# Antibody substitutions against an HTH dtxR-type domain

The target is an HTH dtxR-type domain-containing protein from Hornefia.

Target sequence (residues unprefixed below): MKLTSSHLKYLLAIYEIAKETPEVSSSGIARKLSVSKPSVSTMLVSLQERGFLVKERYGKVHLTDSGYQIARRISENVDTLVDNLPKTGLALTSGEIHAIACIVATEMPDKNFTSV

Starting antibody Fv (heavy chain H: and light chain L:, each numbered sequentially): VH: QVQLQETGGGLVQPGGSMKISCVTSGFNFRNYDMSWVRQSPGKGLEWVAEIQNYYSGSTTYYAPSVKGRFTVSRDDSQNMVYLQMNNLRAEDTGIYYCAQILGDAGAFQYWGQGTTVTVSS VL: DIVLTQTPLTLPVSPGQRATISCRASQSLIYDGDDYLNWYQQKPGQPPKLLVHAASILASGVPARFSGSGSGTDFTLTIHPVEPEDFATYYCQQGYSRILTFGGGTKLEIK

Modelled complex:
């Protein structure tokens, strides 16, 4: 029942794409995560089996209620990290800050996520 | 493990009606599109009907050969999909499979064992 | 309706050999860079079993001796090496159209 960091990275990616476009596609996920389309397909099947998303025939991906709750929580952690990383004094660009925040948020110990 | 089991087939006269059912287990049923597919020696494998998942609005679609005569429905609380078949014709004879649709490329990921519908005088 | 033409209709092979089954679509099956073509195995008295989806992605639990290839209108299922349990009928199916269709089947025969 435990989600891997890879699962969380996909849920976060889907959530972030949905903010920018009305349609979340497998090709869009592959580009955002720099992974192959077959890898995306395999992971989307796994996440759907676990109940976190549905994939429509023409490539549209929808988060379920439970997938959305997890992705939103990760995104809130990303926002907190983005706000606070510059305060560390590290010389980071805004792109680097977001990338590090996503890595940390998806690798953090999961005290606040529950299995659904 | 994923299980799908069709029931309700049998012998029916032309013009008659029949309802077949599929009980499912081992997956989050309401999150999946479901389909009926039939198989006969004369027509091979033929898609019949689809009902979409809860998040897609549970919308129904039909093959032209059955539209207006068949109705697909689902009960997400019981993990069941149904096919009501009215005004049956000889060409509706076949094995009817319930299948889980995988959104990737519209594949039929898991299939039941099928139930036989025979339309004969 | 999209017509899927499978060749050959019957393919005799010996165990250990390579089997190549063709499926040709009456129009391109590409949507958003993905090929909407799937492959199934069906043994007598059993339902079809998904082998390959999206032209080339193996379904869970399918042995690596199965592979799918091709794009657009021309698709191939390859079995190498053929095992005795691979005797069956193989079908392609397109999910591109609202009206889904299947190929007529290819019967893989031992010897």
């Amino acid at each position: 029942m435990k989600l891997t960091s890879s699962h969380l990275k996909y849920l976060l990616a889907i959530y972030e794409i949905a903010k920018e476009t009305p349609e979340v596609s497998s090709s869009g996920i592959a580009r955002k995560l720099s992974v192959s389309k077959p890898s995306v397909s395999t992971m989307l099947v796994s996440l759907q089996e676990r109940g976190f998303l549905v994939k429509e025939r023409y490539g549209k991906v929808h988060l379920t209620d439970s997938g959305y709750q997890i992705a939103r929580r990760i995104s809130e952690n990303v926002d907190t990290l983005v706000d606070n990383l510059p305060k560390t004094g590290l010389a980071l660009t805004s792109g680097e800050i977001h990338a590090i925040a996503c890595i940390v948020a998806t690798e953090m110990p999961d005290k606040n996520f529950t299995s659904v | 493990q994923v299980q799908l089991q069709e029931t309700g087939g049998g012998l029916v006269q032309p013009g008659g009606s029949m309802k077949i059912s599929c009980v499912t287990s081992g997956f989050n049923f309401r999150n999946y599109d479901m389909s009926w597919v039939r198989q006969s020696p004369g027509k091979g494998l033929e898609w019949v009907a689809e009902i979409q998942n809860y998040y897609s609005g549970s919308t129904t679609y039909y093959a032209p050969s059955v539209k207006g005569r068949f109705t697909v429905s689902r009960d997400d609380s019981q993990n069941m999909v149904y096919l009501q078949m009215n005004n049956l014709r000889a060409e509706d004879t076949g094995i009817y499979y319930c299948a889980q649709i995988l959104g990737d490329a519209g594949a039929f990921q898991y299939w039941g064992q099928g139930t036989t519908v025979t339309v004969s005088s | 309706d999209i017509v899927l033409t499978q060749t050959p209709l019957t393919l005799p092979v010996s165990p250990g050999q390579r089997a190549t089954i063709s499926c040709r679509a009456s129009q391109s099956l590409i949507y958003d860079g993905d090929d909407y073509l799937n492959w199934y195995q069906q043994k007598p008295g059993q339902p079809p079993k998904l082998l390959v989806h999206a032209a080339s992605i193996l379904a869970s639990g399918v042995p690596a001796r199965f592979s799918g290839s091709g794009s657009g209108t021309d698709f191939t299922l390859t079995i190498h090496p053929v095992e005795p349990e691979d005797f069956a009928t193989y079908y392609c199916q397109q999910g591109y159209s609202r009206i889904l269709t299947f190929g007529g089947g290819t019967k893989l025969e031992i010897k």

Every structure and binding outcome here was predicted by computer rather than measured.

Trial 1. Phenylalanine in place of L:Tyr31, in CDR-L1, was predicted to bind on a par with the starting design. Both rings rested against the target's Tyr58, suggesting that the hydroxyl added little. The starting design remained the reference, the design to build on and compare against.

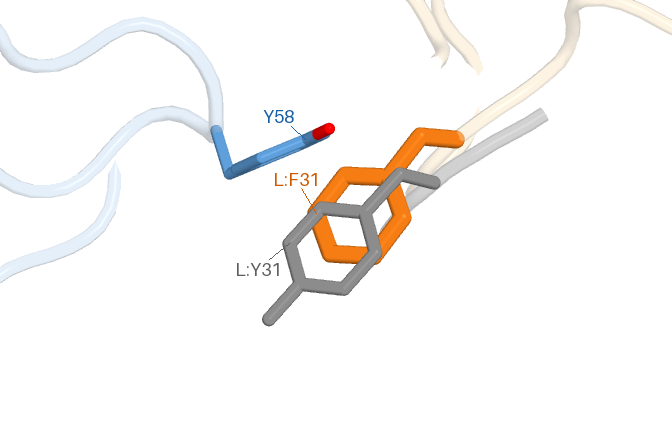
Phenylalanine in place of L:Tyr31 beside Tyr58, with the old side chain gray, the new one orange and the target blue. Here and below, any dashes link polar atoms that lie close in one sampled model; only those that persist from model to model count as bonds in the text.

Trial 2. Tyrosine in place of H:Glu50, in CDR-H2, appeared to boost predicted binding. A salt bridge to Arg57 gave way to packing against it, an arrangement that suits an aromatic ring and arginine's flat end. H:Asn53 gained a hydrogen bond to Glu56, and the like charges of L:Arg98 and Arg57 moved apart, although H:Asp33 drew near Glu56. The gain may have come from these surrounding shifts as much as from the ring. This variant became the reference.

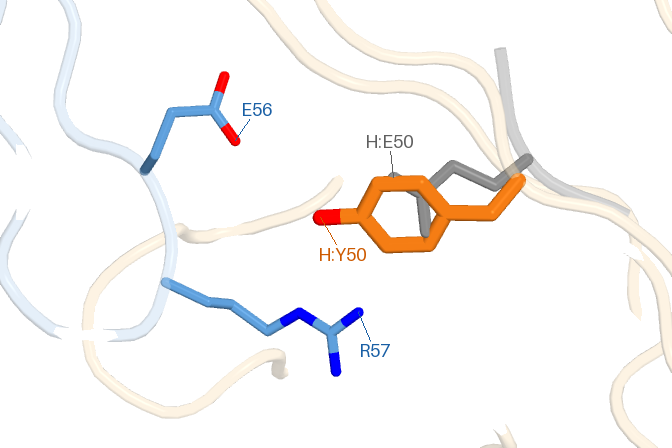
Tyrosine in place of H:Glu50, with Glu56 and Arg57.

Trial 3. With isoleucine in place of H:Asn28 and leucine in place of H:Asn31, both in CDR-H1, plus arginine in place of H:Tyr55 in CDR-H2, modelled binding got better. H:Leu31 kept the backbone hydrogen bond to Gln48 and spread from Val54 onto Gly51 and Thr64, a largely nonpolar patch suited to leucine. H:Arg55 still touched Val54 but traded Thr64 and Asp65 for His62, while H:Ile28 only grazed the target. No substitution could be credited alone, and all three were carried forward.

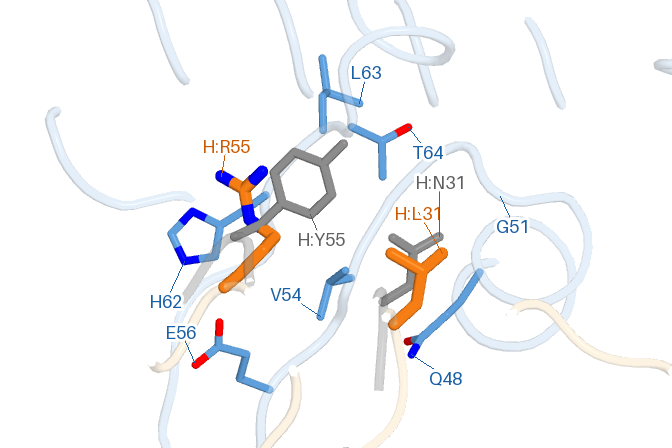
Arginine in place of H:Tyr55 and leucine in place of H:Asn31, with Gln48, Gly51, Val54, His62 and Thr64.

Trial 4. As for glycine in place of H:Gln52, the antibody ended up binding better in the prediction. Neither residue held a steady contact with the target. Nearby, H:Arg55 gained a hydrogen bond to His62 and H:Ser56 lost one to Glu56, so removing the side chain may have let CDR-H2 settle differently. The glycine joined the reference.

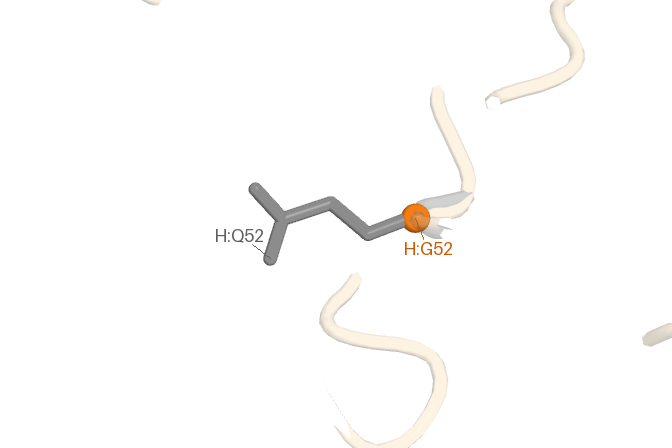
Glycine in place of H:Gln52, with no target residue close enough to draw.

Trial 5. Given serine in place of H:Leu31, tyrosine in place of H:Asn53 and isoleucine in place of L:Tyr31, the antibody was predicted to fall far short of the reference. Serine kept the backbone bond to Gln48 but was too small to cover Gly51, Val54 and Thr64. H:Tyr53 still bonded to Glu56 and reached Val54, which H:Arg55 left. L:Ile31 stayed against Tyr58, but L:Tyr36 lost its bond to that residue's backbone. Lost nonpolar packing was one plausible cause, and the set was dropped.

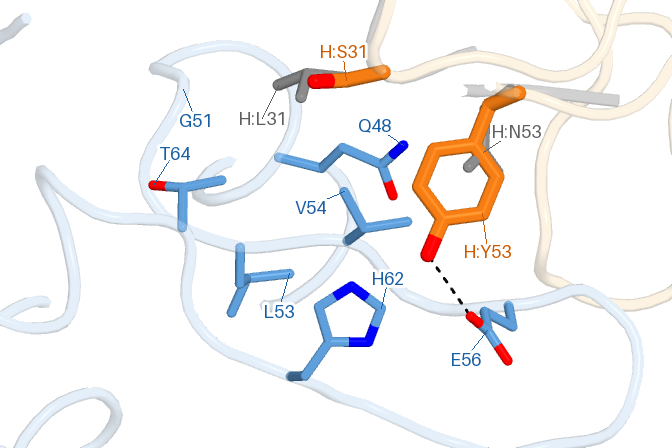
Serine in place of H:Leu31 and tyrosine in place of H:Asn53, with Gln48, Gly51, Val54, Glu56 and Thr64.

Trial 6. Methionine in place of H:Leu31, glutamate in place of H:Arg55 and threonine in place of L:Ile57 together brought a large predicted loss. H:Glu55 gave up Val54 and His62 and put a negative charge near Glu56, where repulsion would be expected. Methionine missed Thr64, and the smaller threonine in CDR-L2 only brushed Pro38, which isoleucine had packed against. Any of these could have hurt, and none was kept.

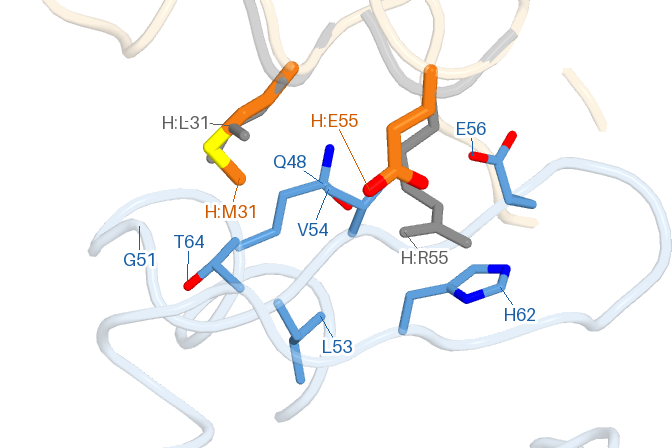
Methionine in place of H:Leu31 and glutamate in place of H:Arg55, with Gly51, Val54, Glu56, His62 and Thr64.

Trial 7. Glutamate in place of H:Tyr50, serine in place of H:Asp104 and threonine in place of L:Ser56 appeared to strengthen computed binding. Glutamate restored the original salt bridge to Arg57, so tyrosine was not required there. In CDR-H3, serine kept the hydrogen bond to Ser41 and gave up the salt bridge to Lys55, which bonded to the backbone of H:Gly103 instead. Arg57 gained packing from L:Tyr36, but lost bonds to the CDR-L3 backbone and again lay near L:Arg98. L:Thr56 made no steady contact. The contacts pointed to no single cause, and all three entered the reference.

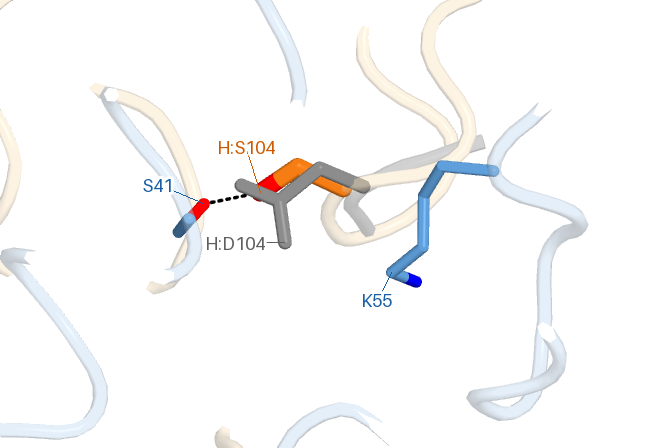
Serine in place of H:Asp104, with Ser41 and Lys55.

Trial 8. When it came to leucine in place of H:Ile28, tryptophan in place of H:Tyr54 and methionine in place of H:Arg55, predicted binding got worse. Methionine lay against Val54 and Thor64's side of the patch but lost His62, perhaps because it lacks arginine's hydrogen bond donors. Tryptophan lost the tyrosine's faint contacts, and H:Leu28 stayed marginal. The reference stood.

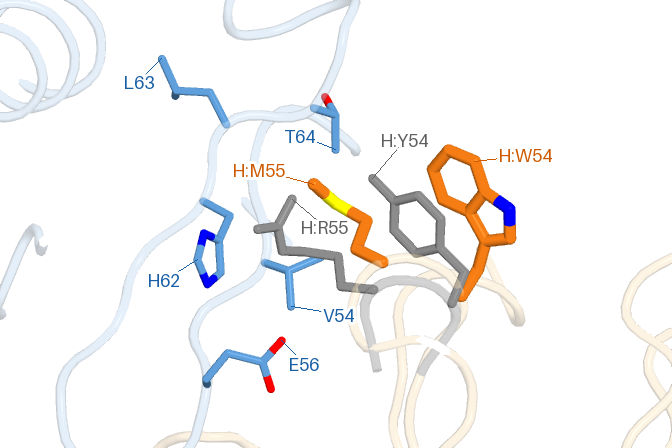
Methionine in place of H:Arg55 and tryptophan in place of H:Tyr54, with Val54, His62 and Thr64.

Trial 9. With tyrosine in place of H:Gln109, in CDR-H3, the antibody ended up binding about as well as before in the model. Both side chains merely skimmed Val45 and Glu49. A new salt bridge between H:Arg55 and Glu56 brought no evident benefit, and the substitution was not adopted.

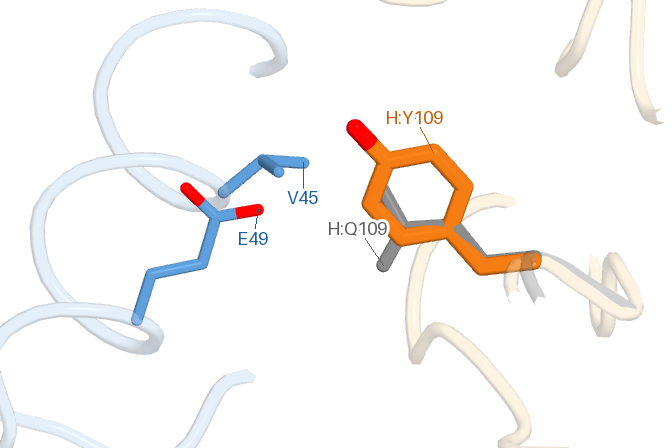
Tyrosine in place of H:Gln109, with Val45 and Glu49.

Trial 10. With methionine in place of H:Ile28, lysine in place of H:Gly106 and glutamate in place of L:Asp32, the antibody was predicted to underperform the reference badly. Methionine added packing against Arg50 and Gly51, and L:Glu32 kept the backbone bond to Lys37. The lysine, however, pressed a positive charge from CDR-H3 against Arg57. L:Tyr36 left Arg57, and the bonds from H:Asn53 to Glu56 and H:Gly103 to Lys55 disappeared. Crowding and repulsion seemed the likeliest explanation, and the set was discarded.

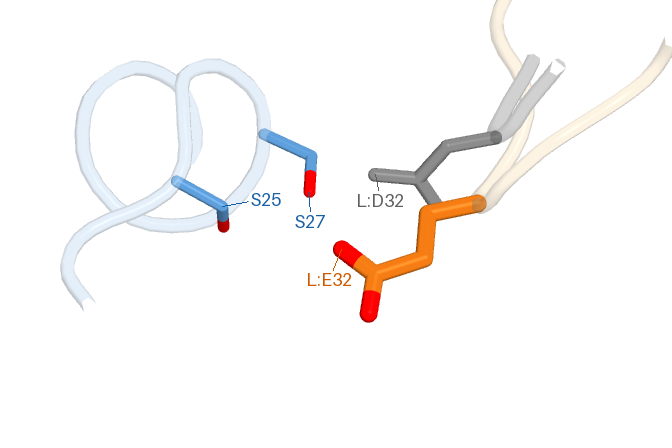
Glutamate in place of L:Asp32, with Ser25 and Ser27.

Trial 11. For isoleucine in place of H:Tyr32, in CDR-H1, the result was a large predicted loss. The tyrosine had lain against Gln48 and hydrogen-bonded to the backbone of Glu49. Isoleucine has neither its ring nor its hydroxyl, and the variant could not be placed reliably on the target. This lone substitution suggested that the tyrosine was an anchor, and the reference kept it.

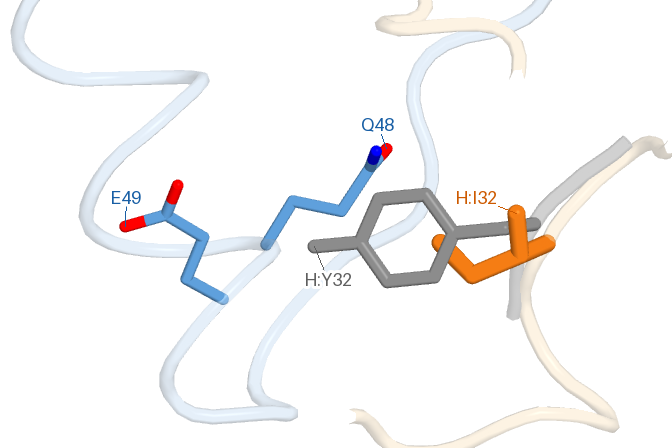
Isoleucine in place of H:Tyr32, with Gln48 and Glu49.

Trial 12. Histidine in place of H:Arg55, serine in place of L:Tyr36 and alanine in place of the framework residue L:His53 appeared to compromise modelled binding. Histidine held on to His62 but not Val54. Serine lost the CDR-L1 ring's contacts with Arg57 and Tyr58, and alanine lost only light touches on Ser41 and Val45. New bonds from L:Tyr31 and L:Ser97 apparently did not make up for the missing packing or the lost bonds to Lys55 and Glu56. The reference was unchanged.

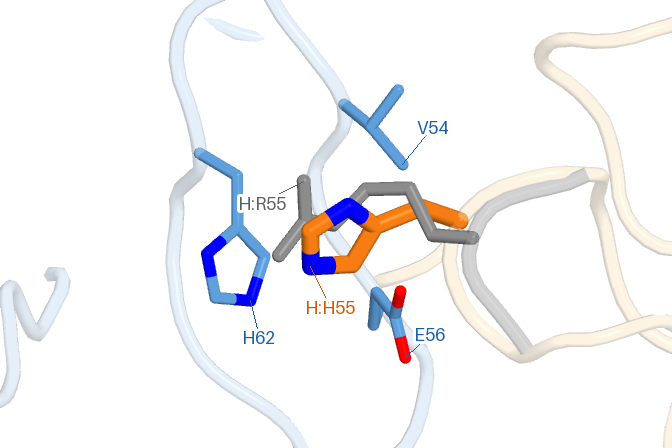
Histidine in place of H:Arg55, with Val54, Glu56 and His62.

Trial 13. When it came to glutamate in place of H:Ile101, in CDR-H3, predicted binding stayed about where it was. A glancing contact with Arg57 became a salt bridge, but that arginine already had a partner in H:Glu50, and the cost of taking another charge out of water may have offset the gain. The isoleucine stayed.

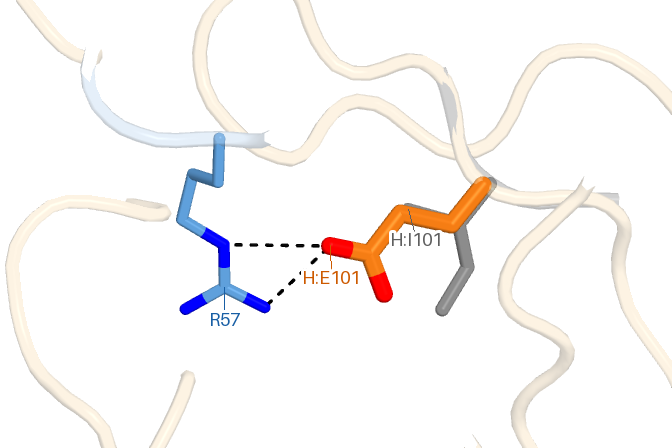
Glutamate in place of H:Ile101, with Arg57.

Trial 14. As for arginine in place of H:Gly106, histidine in place of L:Asp34 and aspartate in place of L:Tyr36, the antibody ended up with far worse predicted binding. No dependable bound structure emerged, so the reasons could only be inferred from the reference. The set removed the salt bridge from L:Asp34 to Lys37, took the ring away from Arg57 and Tyr58, and again put a bulky positive residue near Arg57. It was dropped.

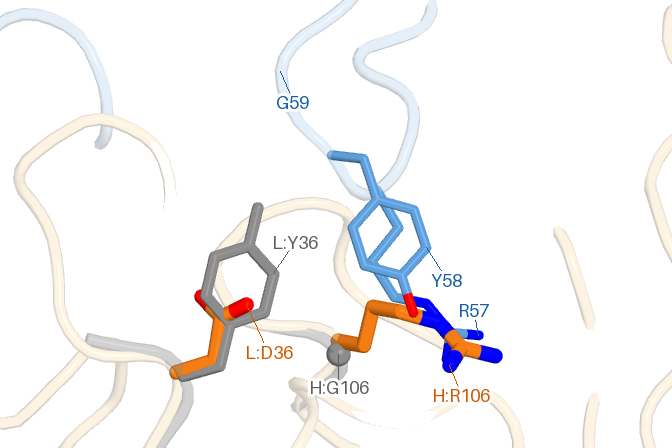
Aspartate in place of L:Tyr36 and arginine in place of H:Gly106, laid onto the reference pose with Arg57, Tyr58 and Gly59.

Trial 15. With leucine in place of H:Phe108, phenylalanine in place of L:Tyr36 and leucine in place of L:Ile99, the antibody appeared to match the reference in computed binding. Neither CDR3 position touched the target steadily before or after. L:Phe36 kept the packing against Arg57 and Tyr58 without the hydroxyl's bond, while H:Asp33 gained a salt bridge to Arg57. Nothing was carried forward.

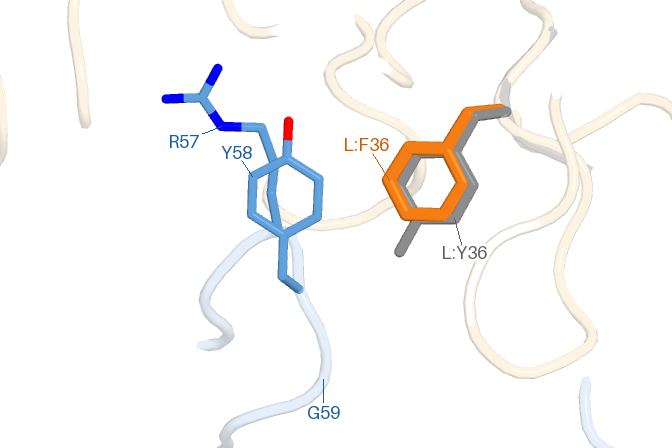
Phenylalanine in place of L:Tyr36, with Arg57, Tyr58 and Gly59.

Trial 16. Phenylalanine in place of L:Tyr36, on its own, gave predicted parity with the reference. The ring again lay against Arg57 and Tyr58, though its bond to the Tyr58 backbone was gone, as was the one from H:Asn53 to Glu56. The ring therefore seemed to matter more than the hydroxyl. The reference retained tyrosine.

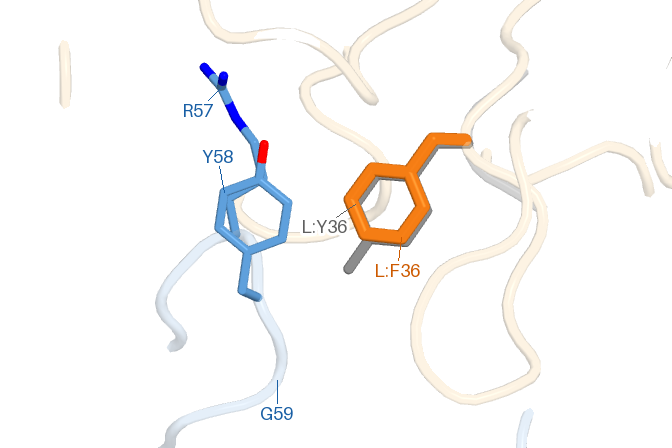
Phenylalanine in place of L:Tyr36 as a single substitution, with Arg57, Tyr58 and Gly59.

The best design overall came from trial 7, with a confidently modelled interface and far better predicted binding than the start. Its new residues were H:Ile28, H:Leu31, H:Gly52, H:Arg55, H:Ser104 and L:Thr56.

Final sequence: VH: QVQLQETGGGLVQPGGSMKISCVTSGFIFRLYDMSWVRQSPGKGLEWVAEIGNYRSGSTTYYAPSVKGRFTVSRDDSQNMVYLQMNNLRAEDTGIYYCAQILGSAGAFQYWGQGTTVTVSS VL: DIVLTQTPLTLPVSPGQRATISCRASQSLIYDGDDYLNWYQQKPGQPPKLLVHAATILASGVPARFSGSGSGTDFTLTIHPVEPEDFATYYCQQGYSRILTFGGGTKLEIK

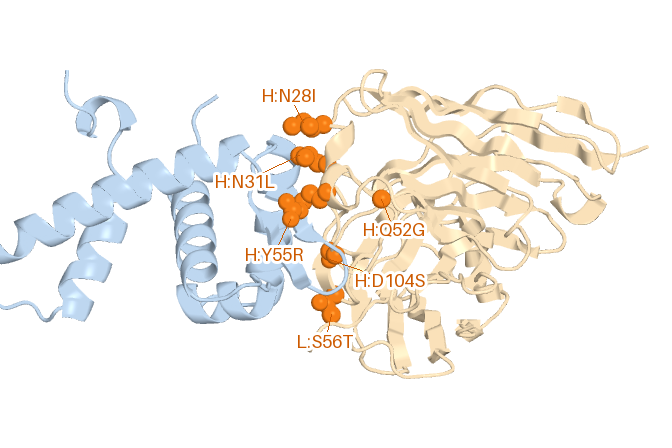
The whole final complex, with the target pale blue, the antibody pale orange and side chains that differ from the start as orange spheres.

For this target, the predictions favored tyrosine at H:32 against Gln48 and Glu49, and glycine at H:52, the two preferences shown by lone substitutions that the best design retained. With less certainty, they favored leucine at H:31 over Gly51, Val54 and Thor64, and arginine at H:55 spanning Val54 and His62. Around Arg57 and Tyr58, tyrosine or phenylalanine served at L:31 and L:36, and glutamate or tyrosine at H:50. The interface was completed by H:Asn53 at Glu56, H:Leu102 at Val45, H:Ser104 at Ser41, L:Asp34 at Lys37 and L:Ile57 at Pro38.

The predictions argued against giving up H:Tyr32. Substitutions made in groups also cautioned against a small residue at H:31 or L:36, an acid at H:55 beside Glu56, and a bulky positive residue at H:106 beside Arg57. Extra salt bridges did not by themselves improve predicted binding.